The binder covers a patch of strands, loops and neighbouring helix on ribosome hibernation promoting factor from Alphaproteobacteria, where acidic, basic and hydrophobic side chains lie close together.

Target sequence: MEVTMAFRVSGRNLEVGEAMQERITERVRGATTKYFDGGFSGHATIGKDGFGYLTECVVHLDSGVTLEAEGMSADAYDSADKAADNIEKRLRRYKRKRTDHRDGRDKRTVS

Starting antibody Fv: VH: QITLKESGPTLVKPTQTLTLTCTFSGFSLSTDAMIVSWIRQPPGKALEWLASIDWDDIKHYNPSLKSRLTVTKDTSKNQVVLTMTNMDPVDTATYYCARYRFGRADYWGQGTLVTVSS VL: DIQMTQSPSSLSTSVGDRVTITCRASQDVNTLLAWYQQKPGKAPKLLIYDATTLQSGVASRFSGSGSGTDFTFTISSLQPEDVATYFCQQYDDLPLTFGQGTKLEIK

This is the structural model for those sequences.
């Protein structure tokens, strides 16, 4: 299990408990593996400011593509859940883009 | 490319209601944790935050002006609208809309000067 | 409301000089402080956020430091294009509040 190898969760001016770190990591892993078999890396940052809690997720796919999403709420867990939901939307959209037009291979191989 | 632009009247009489529209492009309030805020600057004075609205339709108002302010959005048009009632000459200022991320404004409109006079 | 007080209110110095501007918050804002540059007739431009982090595309001669209530903005070597008003903004709590600004001029 690659829980900590490639994905890190940290706080911006606050401490992030183990339960929150696990929640975000598992949500992102679940979303990523739902659409892609390859590995991923990235991080999430949780901060609090005058508007409430903001969670930002950055996911780097093995393909070299980077996806970002955020979530904001008066509740920290809700901000994290929203960020994870939004990262899943980005993953789904990226997956659809890669397969939606039945990418024909333009073959120019000479043997 | 992210841009914001303010539009609305530049001259308003005392007691009238001001309505300003911020039209933006390059980001969406429907998909991200973005906030669009209204800030004003009286000539030669400090900036004053007025109101903010986020993608989830949560609104925040400066308490000193809350009874006079309304902010709304139309995410399909990439627009945010500020309404400020009972305008007075002290409200003469350049009004800006700005995109906020993590509580700081990384993109600003050019601003529109609104003069309040008889 | 969190009051932001800047010092000095104006400053005149020479190209190449080091410029230092301070900002004090009336209560602890952690590192939730931004610095903006505003040239006459223009909208503000974000230079620094989180007290020390340089915004993408901003020249490296600009820097920030501090936490809590006392913050410093520095231009390491003043350039002619840096003539502007500089101000801080806290975003730890609502309402968002700005310093009154420091007008920077070249002798």
């Amino acid at each position: 299990m690659e829980v900590t190898m490639a994905f890190r969760v940290s706080g911006r001016n606050l401490e992030v408990g183990e339960a929150m770190q696990e929640r975000i990591t598992e949500r992102v892993r679940g979303a990523t593996t739902k659409y892609f078999d390859g590995g991923f890396s990235g991080h999430a940052t949780i901060g609090k400011d005058g508007f409430g809690y903001l969670t930002e997720c950055v996911v780097h796919l093995d393909s070299g593509v980077t996806l970002e999403a955020e979530g904001m709420s008066a509740d920290a867990y809700d901000s994290a859940d929203k960020a994870a939901d939004n990262i899943e939307k980005r993953l789904r959209r990226y997956k659809r883009k890669r397969t939606d037009h039945r990418d024909g291979r333009d073959k120019r191989t000479v043997s | 490319q992210i841009t914001l632009k303010e539009s609305g009247p530049t001259l308003v009489k005392p007691t009238q209601t001001l309505t300003l529209t911020c039209t933006f492009s390059g980001f969406s309030l429907s998909t991200d944790a973005m906030i669009v805020s209204w800030i004003r600057q009286p000539p030669g004075k400090a900036l004053e935050w007025l109101a903010s609205i986020d993608w989830d339709d949560i609104k925040h108002y400066n308490p000193s002006l809350k009874s006079r302010l309304t902010v709304t959005k139309d995410t399909s048009k990439n627009q945010v609208v500020l309404t400020m009632t009972n305008m007075d000459p002290v409200d003469t200022a350049t009004y800006y809309c700005a995109r906020y991320r993590f509580g700081r404004a990384d993109y600003w409109g050019q601003g529109t000067l609104v003069t309040v006079s008889s | 409301d969190i009051q932001m007080t800047q010092s000095p209110s104006s400053l005149s110095t020479s190209v190449g000089d080091r410029v230092t501007i301070t900002c004090r918050a009336s209560q602890d804002v952690n590192t939730l402080l931004a610095w903006y540059q505003q040239k006459p007739g223009k909208a503000p431009k974000l230079l620094i956020y989180d007290a020390t982090t340089l915004q993408s595309g901003v020249a490296s001669r600009f820097s920030g430091s501090g936490s809590g209530t006392d913050f410093t903005f520095t231009i390491s070597s003043l350039q002619p294009e840096d003539v502007a008003t500089y101000f801080c903004q806290q975003y730890d709590d609502l309402p968002l509040t700005f310093g009154q600004g420091t007008k920077l001029e070249i002798k």

Numbering is sequential along each chain. Binder residues are marked HC (heavy chain) or LC (light chain); unmarked residues are the target's. All structures and outcomes here are computed from models of the interface rather than measured. Each variant is compared with the parent, the best design so far.

## HC 102 and LC 31

Is the binder improved by HC F102→R / LC T31→D? It appears so, by a large predicted margin. In CDR-H3, arginine keeps phenylalanine's packing against L54 and E56 and adds salt bridges to E56 and E70, although HC R101 loses its own bridge to E56. LC D31 preserves a hydrogen bond to N13. Positive charge plausibly suits these acidic strands, but neither change is tested alone. Both carry forward.

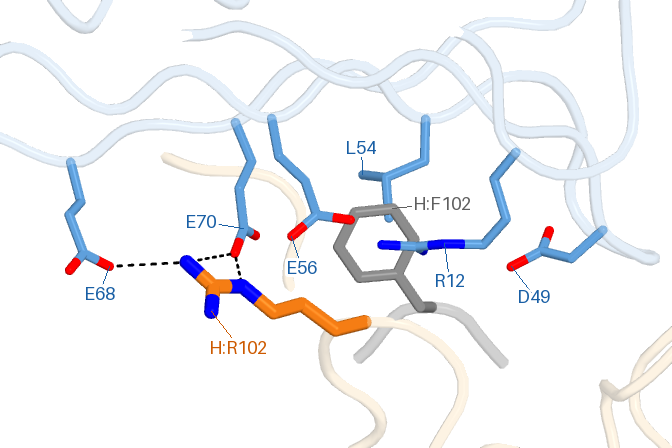
HC F102→R near L54, E56 and E70, with the old side chain gray, the new one orange and target residues blue. Dashes in these pictures mark polar contacts in a single prediction; the text follows the consensus of the predictions, so the two can differ.

## HC 35 and LC 30

How does HC I35→L / LC N30→R affect binding? Predicted binding is essentially unchanged. In CDR-H1, leucine covers F51 and M72 as the similarly sized isoleucine does. LC R30 trades packing against N13 for a hydrogen bond to the K48 backbone, apparently an even exchange. The parent stays.

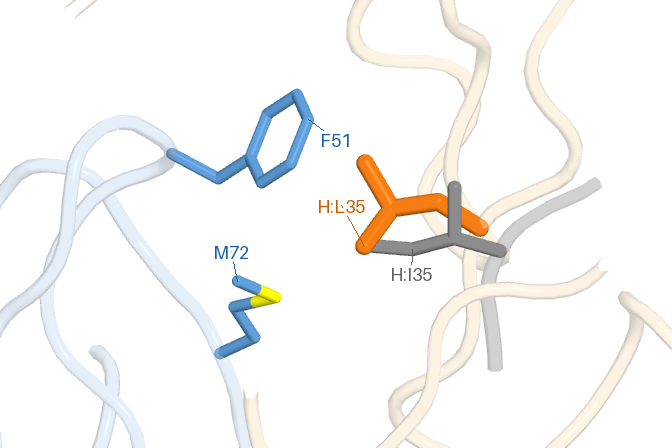
HC I35→L beside F51 and M72.

## LC 91 and LC 92

Does binding get better or worse with LC Y91→A / LC D92→R? Most likely neither, by prediction. Both CDR-L3 positions still hydrogen-bond to G50, backbone to backbone, which may explain why such different side chains are tolerated. Neither change is kept.

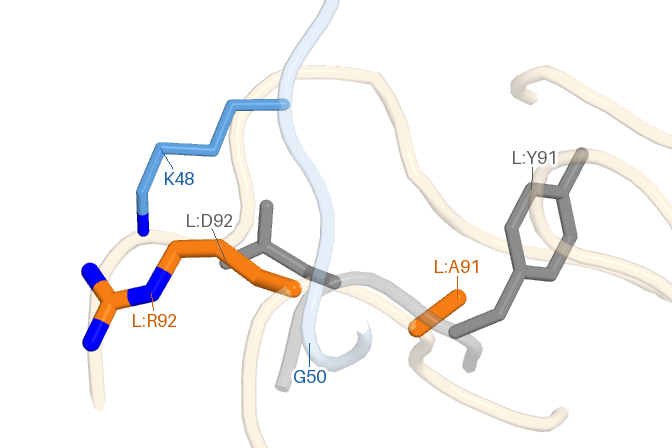
LC Y91→A / LC D92→R near K48 and G50.

## HC 55 and LC 30

Does HC W55→Y / LC N30→G bind more tightly or more loosely than the parent? Far more loosely in the model, and in a different pose. HC 55, in CDR-H2, leaves K82 for R8 and H43, while LC 30 leaves N13 and only grazes R93. The larger ring or the less flexible loop may help hold the parent's orientation. The variant is dropped.

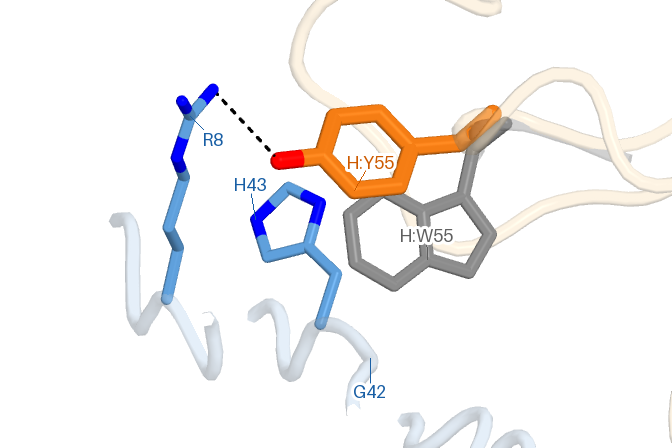
HC W55→Y near R8, G42 and H43, with the old binder laid onto the new pose.

## HC 54 and HC 60

Is binding diminished by HC D54→F / HC H60→W? No, it is predicted to hold level. In CDR-H2, phenylalanine retains aspartate's contact with M72, and tryptophan keeps histidine's contact with F51 while also reaching M72. Extra aromatic surface seems to add little here, so the parent remains.

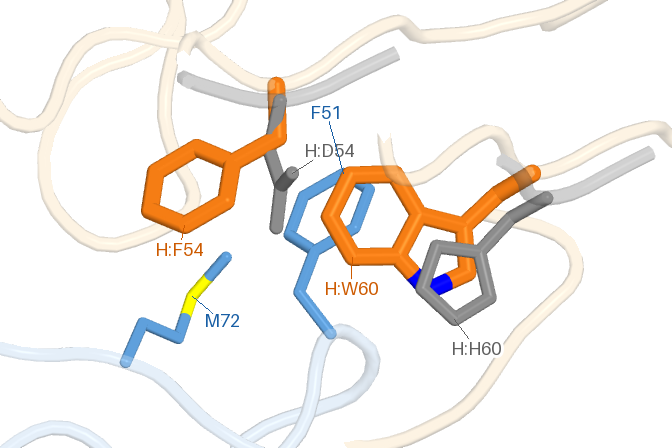
HC D54→F / HC H60→W beside F51 and M72.

## HC 32 and HC 102

Is the binder improved by HC D32→N / HC R102→I? It appears not; predicted binding worsens sharply, and no reliable pose emerges. The changes remove the charges that pair HC 32 with R90 and HC 102 with E56 and E70. Losing the arginine is a plausible cause, though it is not isolated. Both are discarded.

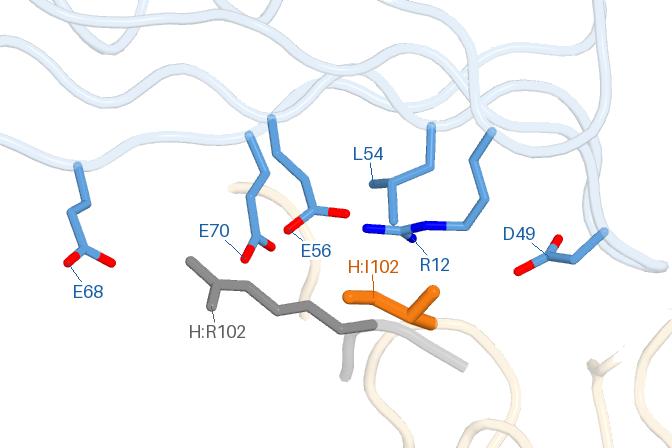
HC R102→I near L54, E56 and E70, with the variant laid onto the parent's pose.

## HC 60 and HC 103

What happens to binding with HC H60→L / HC G103→M? It is severely impaired in the prediction. In the parent, HC H60 rests against F51 and HC G103 brushes D49. The variant cannot be placed with confidence, so no new contacts explain the loss. The parent stands.

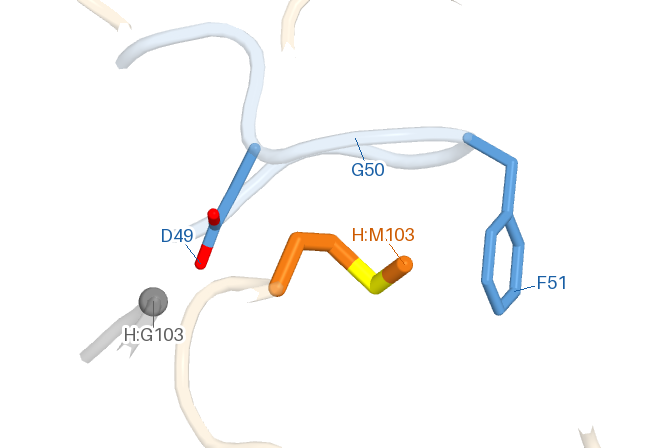
HC G103→M near D49, G50 and F51.

## HC 32 and HC 100

Does binding get better or worse with HC D32→T / HC Y100→V? Much worse, the model suggests, with the pose left uncertain. Threonine cannot reproduce aspartate's salt bridge to R90, and valine lacks the ring that CDR-H3 lays against F51. Either loss could matter, and neither change is retained.

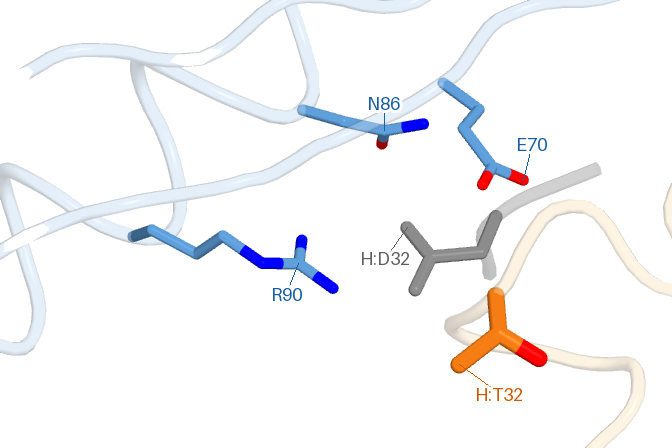
HC D32→T near E70, N86 and R90, with the variant laid onto the parent's pose.

## HC 54 and HC 103

Does HC D54→L / HC G103→R bind more tightly or more loosely than the parent? More tightly, as computed. Where glycine only skims D49, arginine lies against D49 and L54 and forms a salt bridge with E56. HC 54 moves its packing from M72 to F51. These gains seem to outweigh the like charge of nearby R12 and the loss of bridges from HC D32 to R90 and HC D56 to K82. This variant becomes the parent.

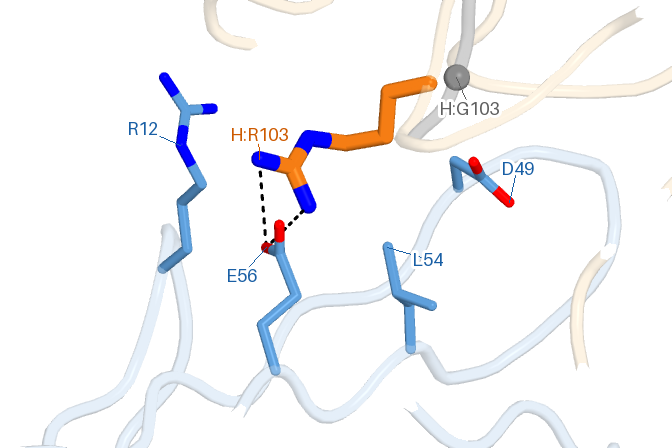
HC G103→R among R12, D49, L54 and E56.

## HC 32 and LC 96

Is binding diminished by HC D32→F / LC L96→V? Yes, the predicted loss is large. HC 32 exchanges a hydrogen bond to the M72 backbone for packing against E70, G71 and K82. In CDR-L3, the shorter valine hardly reaches F51, which leucine covers. A nonpolar ring among charges and looser packing around F51 could both contribute. The parent is kept.

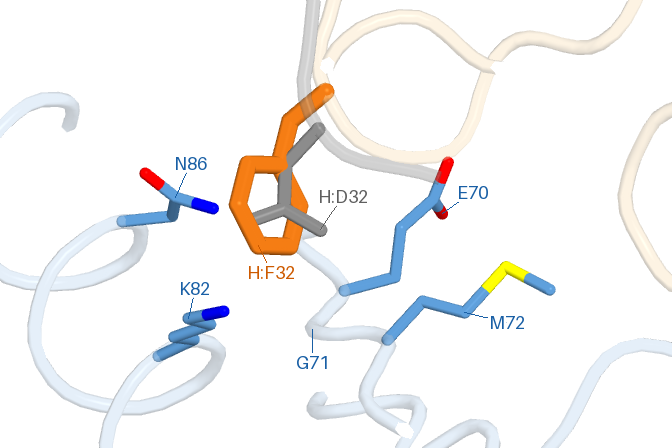
HC D32→F near E70, G71, M72 and K82.

## HC 105 and LC 92

Is the binder improved by HC A105→Y / LC D92→Q? It appears so in the prediction. In CDR-H3, alanine has no steady target contact, and tyrosine only just reaches F51. LC Q92 keeps the backbone hydrogen bond to G50. These contacts do not account for the gain, but both changes pass into the new parent.

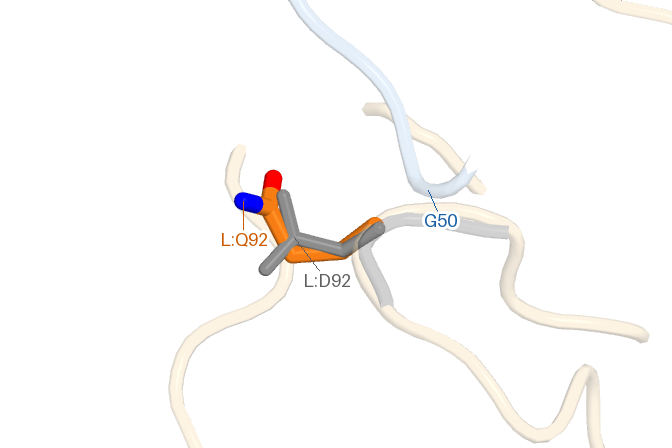
LC D92→Q beside G50.

## HC 35 and HC 105

How does binding fare with HC I35→A / HC Y105→M? It is predicted to be impaired. Alanine gives up isoleucine's packing against F51 and M72, and methionine loses tyrosine's faint touch on F51. Leaving this hydrophobic patch less covered is the likely cost. The variant is set aside.

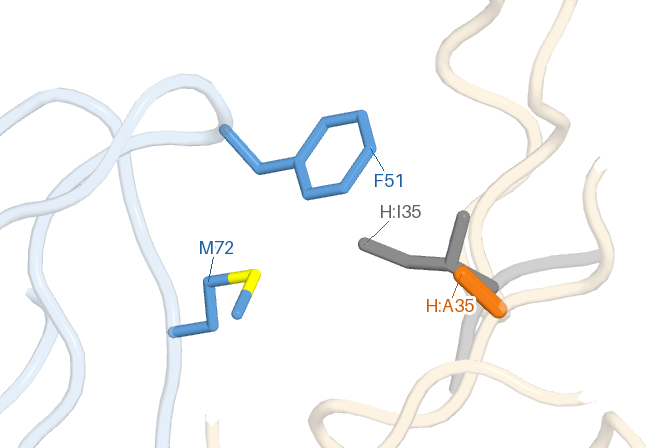
HC I35→A beside F51 and M72.

## HC 37 and LC 50

Does binding get better or worse with HC S37→V / LC D50→E? Far worse is the prediction, and the pose shifts. HC 37 grazes F51 either way. In CDR-L2, glutamate loses aspartate's packing and salt bridge with R12, and LC D31 loses its bridge to R12 too. Because the charge is conserved, side-chain length may be what matters. Neither change carries forward.

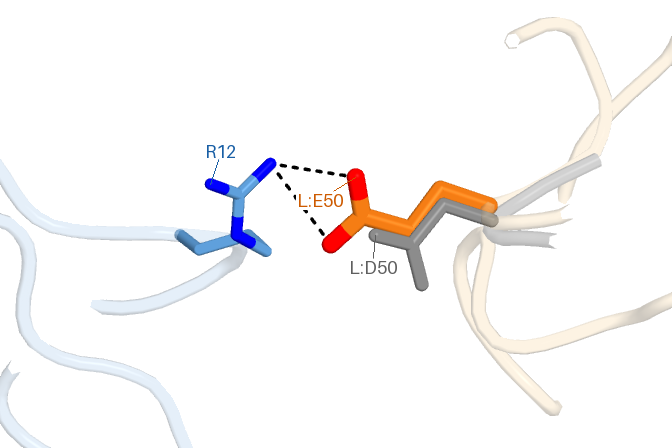
LC D50→E beside R12.

## HC 54 and LC 91

Does HC L54→I / LC Y91→S bind more tightly or more loosely than the parent? Neither; it is expected to bind about as well. Isoleucine settles against F51 and M72, whereas this parent's leucine only brushes F51. Serine preserves the backbone bond to G50. Elsewhere, HC W55 swaps M72 for K82 and HC R102 regains a bridge to E56, without evident net benefit. The parent stays.

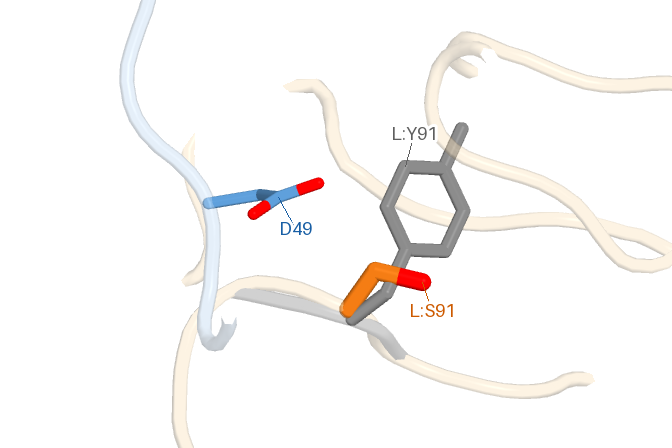
LC Y91→S near D49.

## HC 32 and HC 60

Is binding diminished by HC D32→N / HC H60→R? No, modelled binding is about the same. HC D32 has only glancing contacts in this parent, while asparagine meets G71 and hydrogen-bonds to the M72 backbone. HC R60 loses histidine's packing against F51. The effects may cancel or both be small, and the changes are not kept.

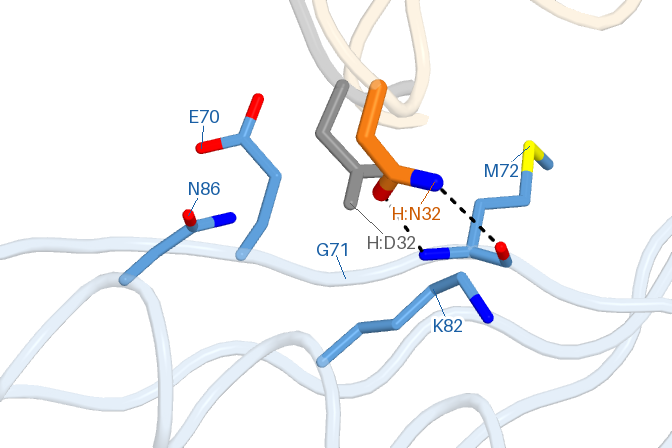
HC D32→N near E70, G71, M72 and K82.

## HC 35 and LC 94

Is the binder improved by HC I35→M / LC L94→W? It appears not; computed binding falls steeply. Methionine still contacts F51 and M72. In CDR-L3, however, leucine fits against G50 and F51, whereas tryptophan scarcely meets G50. The bulky ring may fit this loop poorly, though methionine could share the blame. The parent remains.

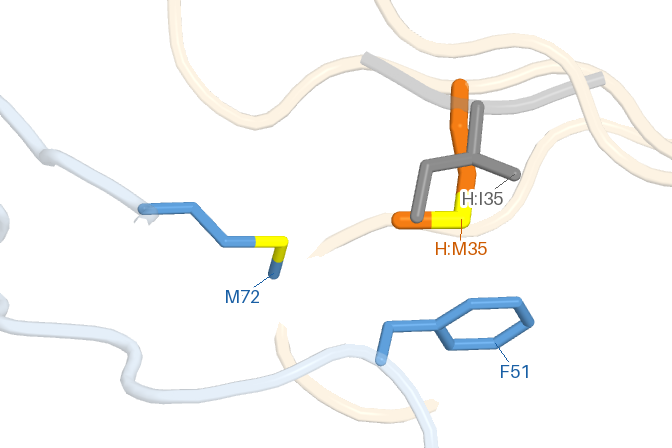
HC I35→M beside F51 and M72.

## HC 35 and LC 31

What does HC I35→A / LC D31→S do to binding? It impairs it, according to the model. Alanine again loses contact with F51 and M72. In CDR-L1, serine keeps the hydrogen bond to N13 but cannot form the salt bridge to R12, and LC D50 also stops packing against R12. Both hydrophobic and electrostatic losses may contribute. The variant is dropped.

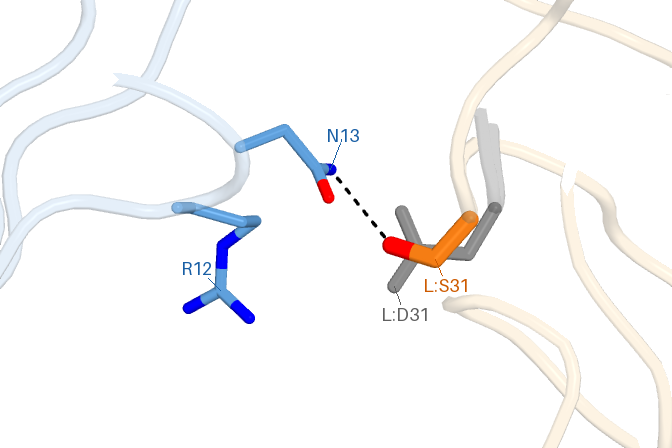
LC D31→S beside R12 and N13.

## What the target wants

The best design carries HC D54→L / HC F102→R / HC G103→R / HC A105→Y / LC T31→D / LC D92→Q. It is predicted to bind far better than the start, with a confidently modelled interface.

Its sequence: VH: QITLKESGPTLVKPTQTLTLTCTFSGFSLSTDAMIVSWIRQPPGKALEWLASILWDDIKHYNPSLKSRLTVTKDTSKNQVVLTMTNMDPVDTATYYCARYRRRRYDYWGQGTLVTVSS VL: DIQMTQSPSSLSTSVGDRVTITCRASQDVNDLLAWYQQKPGKAPKLLIYDATTLQSGVASRFSGSGSGTDFTFTISSLQPEDVATYFCQQYQDLPLTFGQGTKLEIK

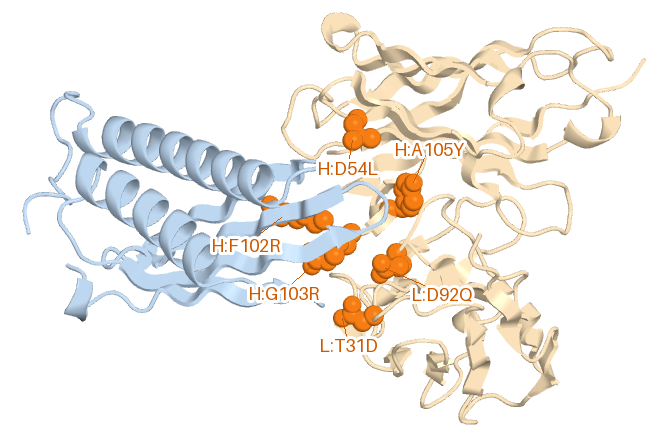
The final complex, with the target pale blue, the binder pale orange and side chains that differ from the start as orange spheres.

The predictions favor arginines at HC 101 to 103, facing E56 and E70, and aspartates at LC 31 and LC 50, facing R12. They also favor close packing around F51 and M72, with isoleucine or leucine at HC 35, leucines at LC 94 and LC 96, tryptophan at HC 55 and tyrosine at HC 100. LC 91 and LC 92 hold G50 through their backbones and accept varied side chains.

The predictions discourage stripping charge from CDR-H3, shrinking the side chains around F51, lengthening LC D50, and placing large rings at HC 32 or LC 94. Since every variant pairs two changes, each single-position preference remains an inference.